Scientist: A valine on a strand of our target offers both its backbone and its side chain to a nanobody loop. The target is the probable mitochondrial tetraacyldisaccharide 4'-kinase (LPXK) of Arabidopsis thaliana: IASSLYGVALQIRRSLYRYSLLQKHRLPVPVISVGNLSWGGNGKTPMVEYISQFLVDSGLTPLILTRGYAGGDEVKMLERHLRGGPVKIGVGANRAATAALFLDKYGCVDSSSLRSFFDLHERAQVWTISEKIGCIILDDGMQHWSLSRDLEIVMLNGLNPWGNGHLMPHGPLREPLLALERADVAVVHHVDLITKQSLRDIENMIQGFKKSIPIFYSKMVPKYLFDVKNARSHVALEALRCASVLCVSAIGSADAFVKSIEMTGAHYVDRLDFSDHHLFEAEDVETMSRRAKGLEHKSNCKPIIVVTEKDYDRDPEILKCLDSYTVLVLCSELQITPILETDVDSFNYTLMKALAAKFYVSS

The starting nanobody is: QVQLVESGGGVVQPGRSLRLSCAASGFTFSYYAMGWYRQAPGKQRELVASISSGGSTINYADSVKGRFTISRDNSKNTMYLQMNSLKPEDTAVYYCARVEVYETSGYYEVFDYWGQGTQVTVSS

In silico complex, binder last:
Amino acid sequence: IASSLYGVALQIRRSLYRYSLLQKHRLPVPVISVGNLSWGGNGKTPMVEYISQFLVDSGLTPLILTRGYAGGDEVKMLERHLRGGPVKIGVGANRAATAALFLDKYGCVDSSSLRSFFDLHERAQVWTISEKIGCIILDDGMQHWSLSRDLEIVMLNGLNPWGNGHLMPHGPLREPLLALERADVAVVHHVDLITKQSLRDIENMIQGFKKSIPIFYSKMVPKYLFDVKNARSHVALEALRCASVLCVSAIGSADAFVKSIEMTGAHYVDRLDFSDHHLFEAEDVETMSRRAKGLEHKSNCKPIIVVTEKDYDRDPEILKCLDSYTVLVLCSELQITPILETDVDSFNYTLMKALAAKFYVSS
Amino acid sequence: QVQLVESGGGVVQPGRSLRLSCAASGFTFSYYAMGWYRQAPGKQRELVASISSGGSTINYADSVKGRFTISRDNSKNTMYLQMNSLKPEDTAVYYCARVEVYETSGYYEVFDYWGQGTQVTVSS
């Protein structure tokens, strides 16, 4: 009953915008929305970071707009990753108001400069980065209809793209699958963890709602680790080879995390899984220590405890209480994976083409 | 309706301590970053300290670093400012504020609701 009421509310909102009874705000810079149809494990935040870094490397200063859900652990991760660069991250519930305030404070790149940027960039010309905001990225933006966007990217969890097929609260869907009609690009995440048949089934389902939609693929690639006692440290993945490792996580994708550690060549891998979003407490630290002692006896070597970035950013200090063991944080990056002839250059080109189109449409 | 009520102000001698409290109601406190501002007579209102919704990100004005400590108790919907080693320059009305918009760097914050303030006076 609650899911049916939610579905009716969504339909009413959709009709109000379709018939222009509610107005969308237009912003003076290109707007990219990165969103999902269901909760959990979709790669949304890593994609926001990927796009941000691509824009910086191309000479534009992006502004990321986010709400800061669940105590802000994903906002903290983005900030930690993007610190020291030009990216602005604005947190607020009203995305239009947040955008206006940041554009007033930092300025925006004018239309003629953006037009020149896209002309020069398509010709492989060097562009000098502007300190003014040149693009806005809406983190979790698909359900935020009050802002006009120039590109709608929808992330799908390859491991569980549809959930049970039902809207919240009965299932994990935030909108009916028909909402894929609003997407300009679909990205299937975790493609390295699913079969080719599952991928084809997902593609067929997406194309059933929007036949010509470009579909790209992504995965998380481990890059390095750092010690919880020194967040500036850099430990190569090879440090886990032939080691005894205790994987500790409170995330929705614990299996993917453990598999990533197994692929490093660790000799013994044990796991201690907590519920998604669990905040570690002193009792949990004791449990981790007891589990590590057990693994130490079994393997005859002192284990390394490995956690995810989300678990670290949730409470960096609690993990430092594990004085007797090395505790490392696994750092991964999103990678666009070339499958079925789609590659990184094609995705990046699609981004740039969509942003450029904002400036070549008269009226 | 959003309400922010400050308490704990008073008159103290230099070198002493005070603890300010801000009781919040009318909204989900744990979803919002919060801050303390102060305004001395004849001066502009200035940020003293701010704290993220989960309490893990904290910023202080340079003039109070090492002396003041901001904290929050989300179970009691209350924010605190522990002010140690008080100086006459700390004399001001102290305001509790809710953050509407912030930049993660801590260099830009916009506040949408303010308390009525509590007076802190440091004099011999």
């Amino acid at each position: 009953i609650a899911s049916s009421l939610y579905g009716v509310a969504l339909q009413i909102r959709r009709s109000l915008y379709r018939y222009s009874l509610l107005q969308k705000h237009r912003l003076p810079v290109p707007v990219i929305s990165v969103g999902n149809l269901s909760w959990g494990g979709n790669g949304k935040t890593p994609m926001v970071e990927y796009i941000s870094q691509f824009l910086v490397d191309s000479g534009l200063t992006p502004l990321i707009l986010t709400r800061g859900y669940a105590g802000g652990d994903e906002v903290k991760m983005l900030e930690r990753h993007l610190r020291g660069g030009p990216v602005k991250i604005g947190v607020g519930a009203n995305r239009a108001a947040t955008a206006a305030l940041f554009l007033d404070k930092y300025g925006c790149v004018d239309s003629s400069s953006l037009r020149s940027f896209f002309d020069l960039h398509e010709r492989a010309q060097v562009w000098t980065i502007s300190e003014k905001i040149g693009c806005i990225i809406l983190d979790d933006g698909m359900q935020h209809w009050s802002l006009s966007r120039d590109l709608e990217i929808v992330m799908l969890n390859g491991l569980n793209p549809w959930g049970n097929g039902h809207l919240m609260p009965h299932g994990p869907l935030r909108e009916p699958l028909l909402a894929l009609e609003r997407a300009d690009v679909a990205v299937v995440h975790h493609v390295d963890l699913i079969t080719k048949q599952s991928l084809r089934d997902i593609e067929n389902m997406i194309q059933g709602f929007k036949k010509s939609i470009p579909i790209f693929y992504s995965k998380m690639v481990p890059k390095y680790l750092f010690d919880v006692k020194n967040a500036r440290s850099h430990v190569a993945l090879e440090a886990l080879r032939c080691a005894s490792v205790l994987c500790v996580s409170a995330i929705g994708s614990a299996d993917a995390f453990v598999k990533s550690i197994e692929m490093t060549g660790a000799h013994y891998v044990d796991r201690l899984d907590f519920s998604d979003h669990h905040l570690f407490e002193a009792e949990d630290v004791e449990t981790m220590s007891r589990r590590a002692k057990g693994l130490e006896h079994k393997s005859n070597c002192k284990p390394i405890i490995v956690v995810t970035e989300k678990d670290y950013d949730r409470d960096p200090e609690i993990l430092k209480c594990l004085d007797s063991y090395t505790v490392l944080v696994l750092c991964s990056e999103l990678q666009i994976t070339p499958i079925l002839e789609t590659d990184v250059d094609s995705f990046n080109y699609t981004l740039m083409k969509a942003l450029a189109a904002k400036f070549y449409v008269s009226s | 309706q959003v309400q922010l009520v400050e308490s704990g102000g008073g008159v103290v001698q230099p070198g002493r301590s005070l603890r300010l409290s801000c009781a919040a109601s009318g909204f989900t406190f744990s979803y919002y970053a919060m801050g303390w501002y102060r305004q001395a007579p004849g001066k502009q209102r200035e940020l003293v300290a701010s704290i993220s919704s989960g309490g893990s990100t904290i910023n202080y004005a340079d003039s109070v670093k090492g002396r003041f400590t901001i904290s929050r108790d989300n179970s009691k919907n209350t924010m605190y400012l522990q002010m140690n080693s008080l100086k006459p320059e700390d004399t001001a009305v102290y305001y509790c504020a809710r953050v509407e918009v912030y930049e993660t760097s801590g260099y830009y914050e916009v506040f949408d609701y303010w308390g009525q303030g509590t007076q802190v006076t440091v004099s011999s």

Numbering runs sequentially along each chain, without an antibody scheme. How do they meet?

Colleague: Every structure and binding outcome here is a computational estimate, and none has been measured. In the binder's CDR3, Y102 and T104 form backbone hydrogen bonds with target V91 and I89. Binder V101, E103, Y108 and V110 cover a target helix bearing T98, L101, F102, K105 and Y106. In CDR2, S56 hydrogen-bonds to target K76.

Scientist: The first design is Y31->S/E100->Q/Y107->K. What happens?

Colleague: Neither tyrosine has a lasting contact, and E100 only grazes target V91, G92 and A97. The design outperforms the start by a wide margin in silico and becomes the parent. Q100 rests against target L101, while S31 and K107 make glancing contacts. A neutral amide may suit that hydrophobic spot better than a charge, though the three replacements share the credit.

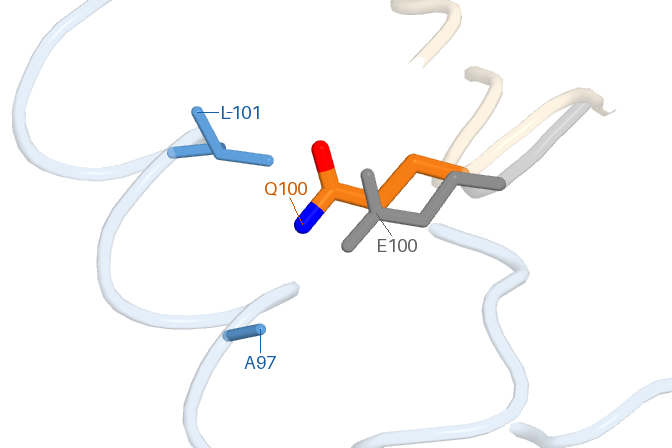
E100->Q is shown near target A97 and L101, with the old side chain gray, the new one orange and target residues blue. Here and below, any dashes link polar atoms that lie close in one sampled model; the description keeps to bonds found in a majority of the models.

Scientist: What about S31->D/S53->Y/S56->D?

Colleague: In the parent, S31 brushes target R67 and A93, S53 brushes G68, and S56 hydrogen-bonds to K76. The combination is computed to be slightly unfavorable, so the parent stays. D31 and D56 form salt bridges with target R67 and K76, and Y53 lies against G68. These added contacts don't explain the decline.

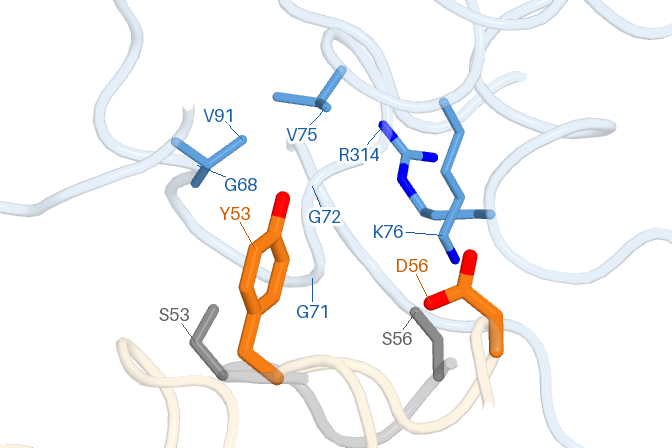
S53->Y/S56->D is shown with target residues including G68, G72 and K76.

Scientist: And S31->E alone, at that light contact with target R67 and A93?

Colleague: Predicted binding is essentially unchanged, and S31 is kept. E31 makes a salt bridge with target R67 and a hydrogen bond to Y69, but binder V101 loses its packing against target F102. The gains and the loss may cancel.

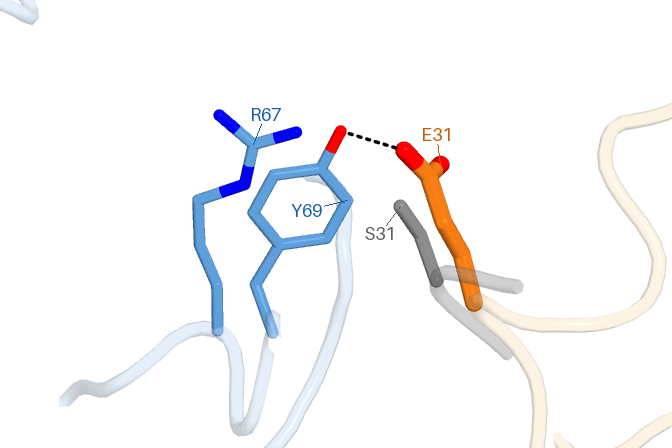
S31->E is shown beside target R67 and Y69.

Scientist: How does S53->Y/Q100->E/K107->Y fare?

Colleague: S53 skims target G68, Q100 sits against L101, and K107 skims K105 and Y106. This design underperforms badly in silico and is dropped. Its placement on the target is too uncertain to read contacts from. It reverses two of the earlier replacements, which suggests that at least one matters, although Y53 could contribute.

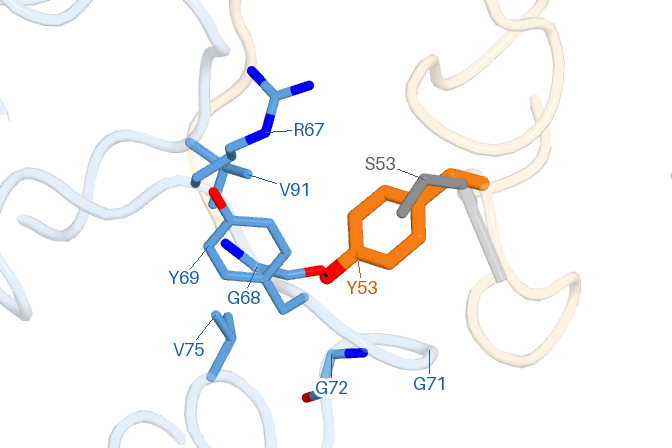
S53->Y is shown with target residues including R67, G68 and Y69.

Scientist: Binder A33 has no stable target contact. What does A33->L do?

Colleague: It is predicted to diminish binding, so alanine stays. Leucine doesn't engage the target either, leaving the contacts uninformative. Its bulk might disturb the neighboring binder loops.

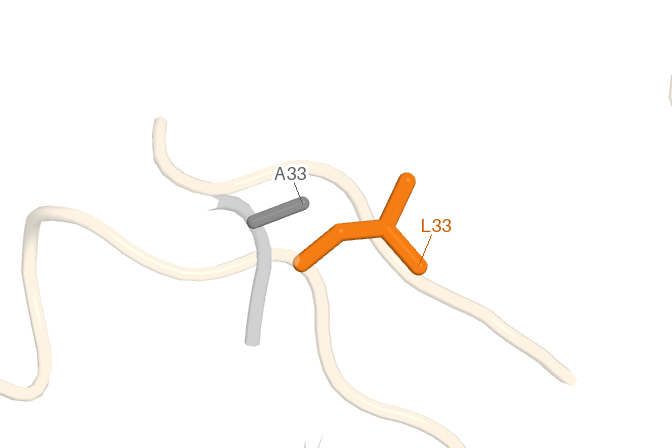
A33->L is shown with no target residue close enough to draw.

Scientist: What comes of T57->W/Y102->W?

Colleague: T57 scarcely reaches target K76, while Y102 packs against V91 and pairs with its backbone. Together the replacements are predicted to boost binding, and this becomes the parent. W57 spreads over target V75, K76 and E79, and W102 preserves both interactions with V91. Covering that helix with a broad ring plausibly helps, but either tryptophan could be responsible.

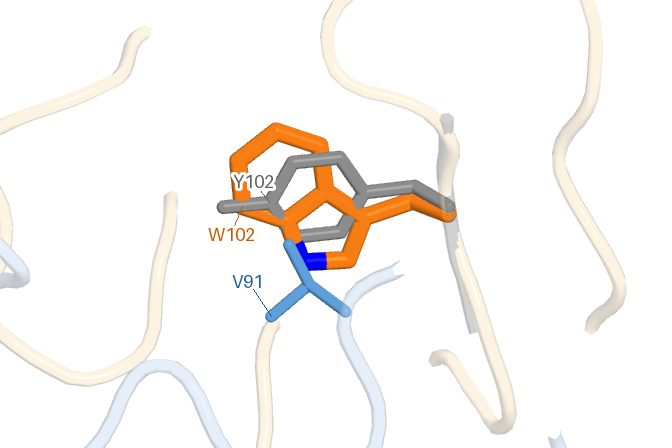
Y102->W is shown beside target V91.

Scientist: And G35->A, at a binder position without steady target contact?

Colleague: The computed effect is neutral, and glycine is retained. Alanine also stays clear of the target, so the extra methyl seems to be merely tolerated.

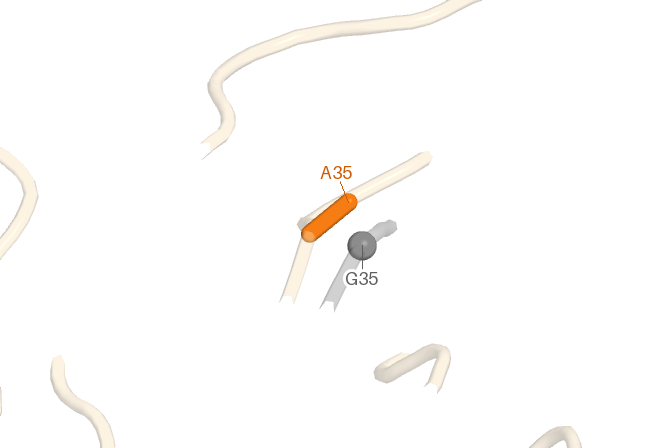
G35->A is shown with no target residue in drawing range.

Scientist: Suppose the design is S50->V/W57->T/W102->Y?

Colleague: S50 has no lasting contact, W57 covers target V75, K76 and E79, and W102 holds V91. The result is computed to be strongly unfavorable, leaving the parent in place. The binder shifts, neither V50 nor T57 engages the target, and S56 loses the parent's hydrogen bonds to target G71 and K76. Y102 still holds V91. CDR2 appears to lose its footing, perhaps through both the missing ring and the new valine.

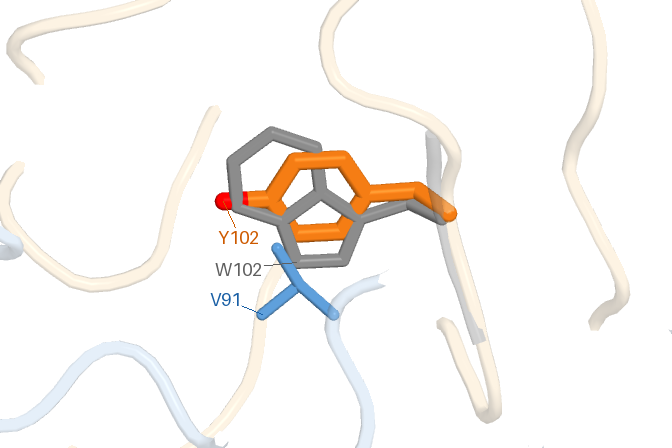
W102->Y is shown next to target V91.

Scientist: What about W57->T/W102->Y/V110->R?

Colleague: That removes the same tryptophans, along with a valine lying against target L101. It underperforms the parent in silico and is set aside. T57 hydrogen-bonds to target K76, Y102 keeps V91, and R110 still meets L101, but binder Y108 loses its hydrogen bond to that leucine's backbone. Losing the tryptophans could account for the result, so arginine's own effect is unclear.

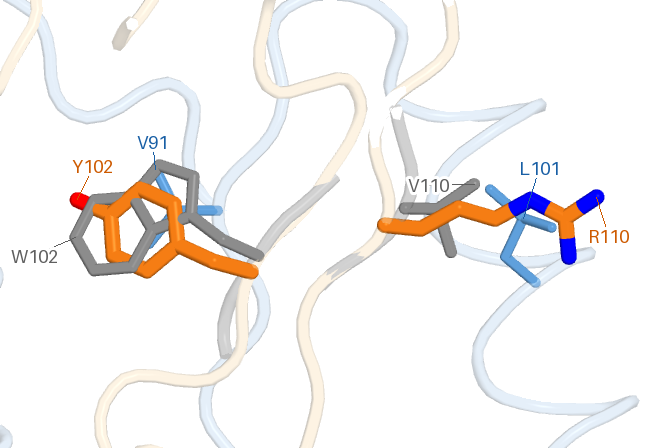
W102->Y/V110->R is shown with target V91 and L101.

Scientist: How does S31->D/S56->D compare with the parent?

Colleague: S31 lightly touches target R67 and A93, and S56 hydrogen-bonds to G71 and K76. The two designs come out about level in silico, so the parent stands. D31 finds no steady partner. D56 keeps the backbone hydrogen bond to target K76, and CDR2 gains packing against Y69, but D56 also sits near the negative charge of target D73. Binder Y32 and V101 lose contact with target A93 and F102, so this looks like an even trade.

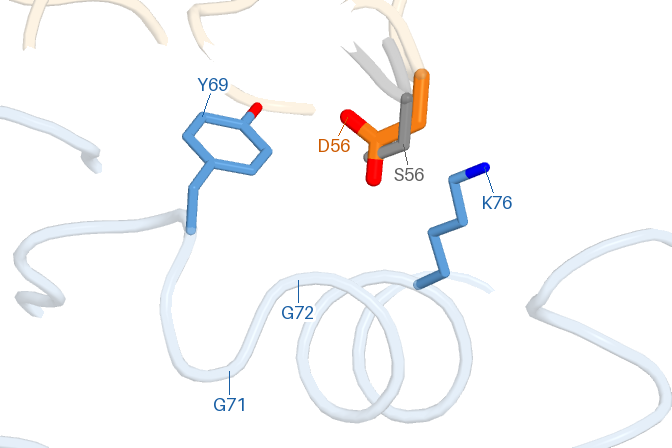
S56->D is shown with target Y69, G71, G72 and K76.

Scientist: And W57->T/Q100->E/K107->S?

Colleague: W57 lies across target V75, K76 and E79, Q100 meets L101, and K107 grazes K105 and Y106. These replacements are predicted to diminish binding sharply and are not kept. All three new residues make only faint contacts. Since position 107 was already peripheral, lost packing at 57 and 100 is the likelier cause.

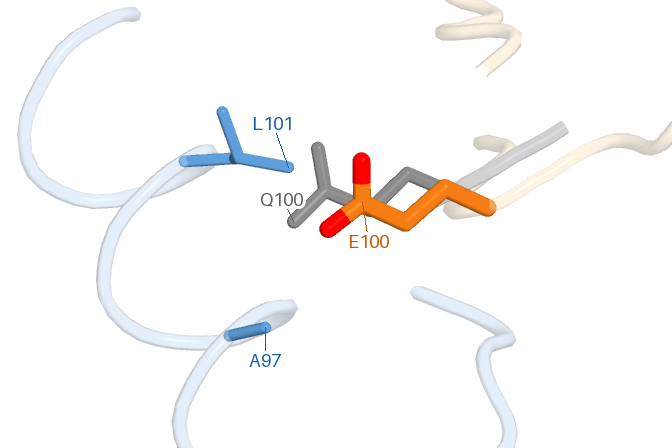
Q100->E is shown near target A97 and L101.

Scientist: What does S56->D/I58->T/E109->R give?

Colleague: S56 bonds to target G71 and K76, whereas I58 and E109 have no regular target partner. The design is computed to be slightly favorable and becomes the parent. D56 nestles against target G72 and keeps the backbone hydrogen bond to K76, while T58 and R109 remain unengaged. The contacts don't reveal which replacement supplies the small gain.

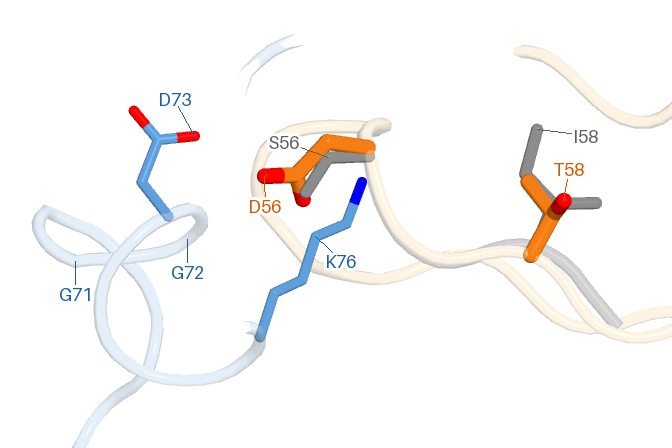
S56->D/I58->T is shown with target G71, G72, D73 and K76.

Scientist: Then D56->R/W102->Y, changing the aspartate at target G72 and K76 and the tryptophan at V91?

Colleague: In silico it underperforms severely, and the parent is retained. R56 forms a salt bridge with target D73 and reaches H277 and L279, but approaches the positive R314. Y102 keeps its hold on V91. Binder W57 leaves target V75 and E79 for G71 and L279, and T104 also loses E79. Arginine may draw CDR2 away from the helix, though its effect isn't separated from tyrosine's.

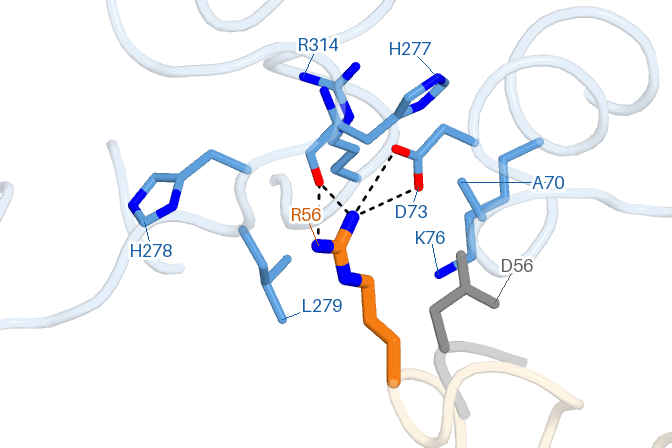
D56->R is shown with target residues including D73, H277, L279 and R314.

Scientist: What if W102->M alone replaces the ring against target V91?

Colleague: That is computed to be highly unfavorable, so tryptophan stays. M102 keeps the backbone hydrogen bond but no longer packs against V91, and binder W57 loses target E79. New contacts elsewhere, including a salt bridge from binder D56 to target K76, don't compensate. The likely lesson is that backbone pairing here needs a broad side chain to support it.

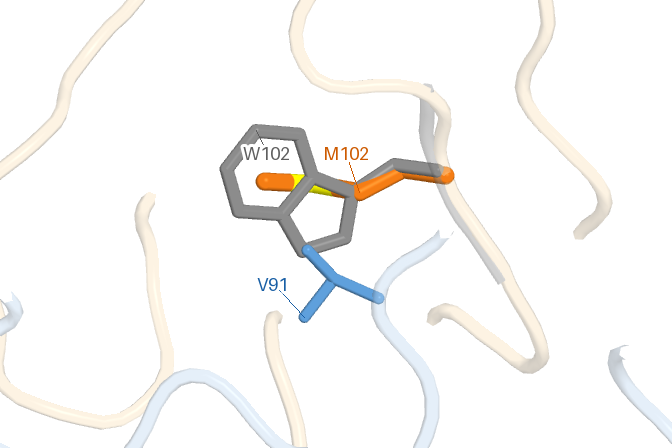
W102->M is shown beside target V91.

Scientist: Which design is best overall?

Colleague: The one carrying Y31->S/S56->D/T57->W/I58->T/E100->Q/Y102->W/Y107->K/E109->R, which far outperforms the start in silico and has a confidently predicted interface: QVQLVESGGGVVQPGRSLRLSCAASGFTFSSYAMGWYRQAPGKQRELVASISSGGDWTNYADSVKGRFTISRDNSKNTMYLQMNSLKPEDTAVYYCARVQVWETSGKYRVFDYWGQGTQVTVSS

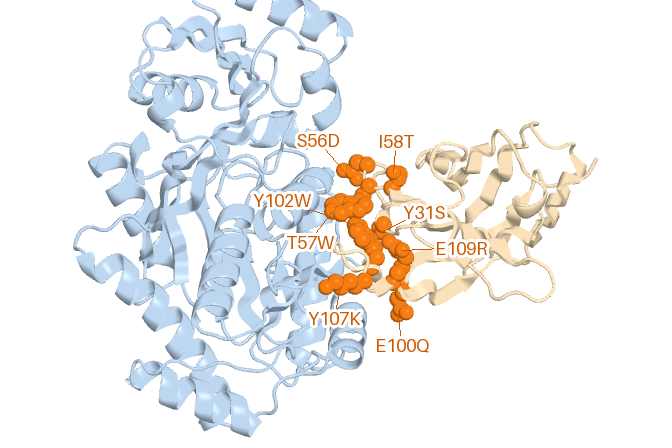
The whole final complex is shown with the target pale blue, the binder pale orange and side chains that differ from the start as orange spheres.

Scientist: So what does this target want from a binder?

Colleague: The predictions favor a CDR3 that pairs its backbone with target I89 and V91 through positions 104 and 102, with an aromatic residue at 102, tryptophan in the best design. Binder V101, E103 and Y108 cover the helix around target L101 and F102, though they and T104 are never varied. The better designs also put neutral glutamine at 100 against target L101, and tryptophan at 57 across target V75, K76 and E79, both supported only by combined replacements. Serine or aspartate suits binder position 56.

The predictions argue against methionine at 102 and leucine at 33 and, less directly, against glutamate at 100 and arginine at 56. Added salt bridges at the rim bring no clear predicted gain, so the priority is to preserve backbone pairing and packing on the target's strand and two helices.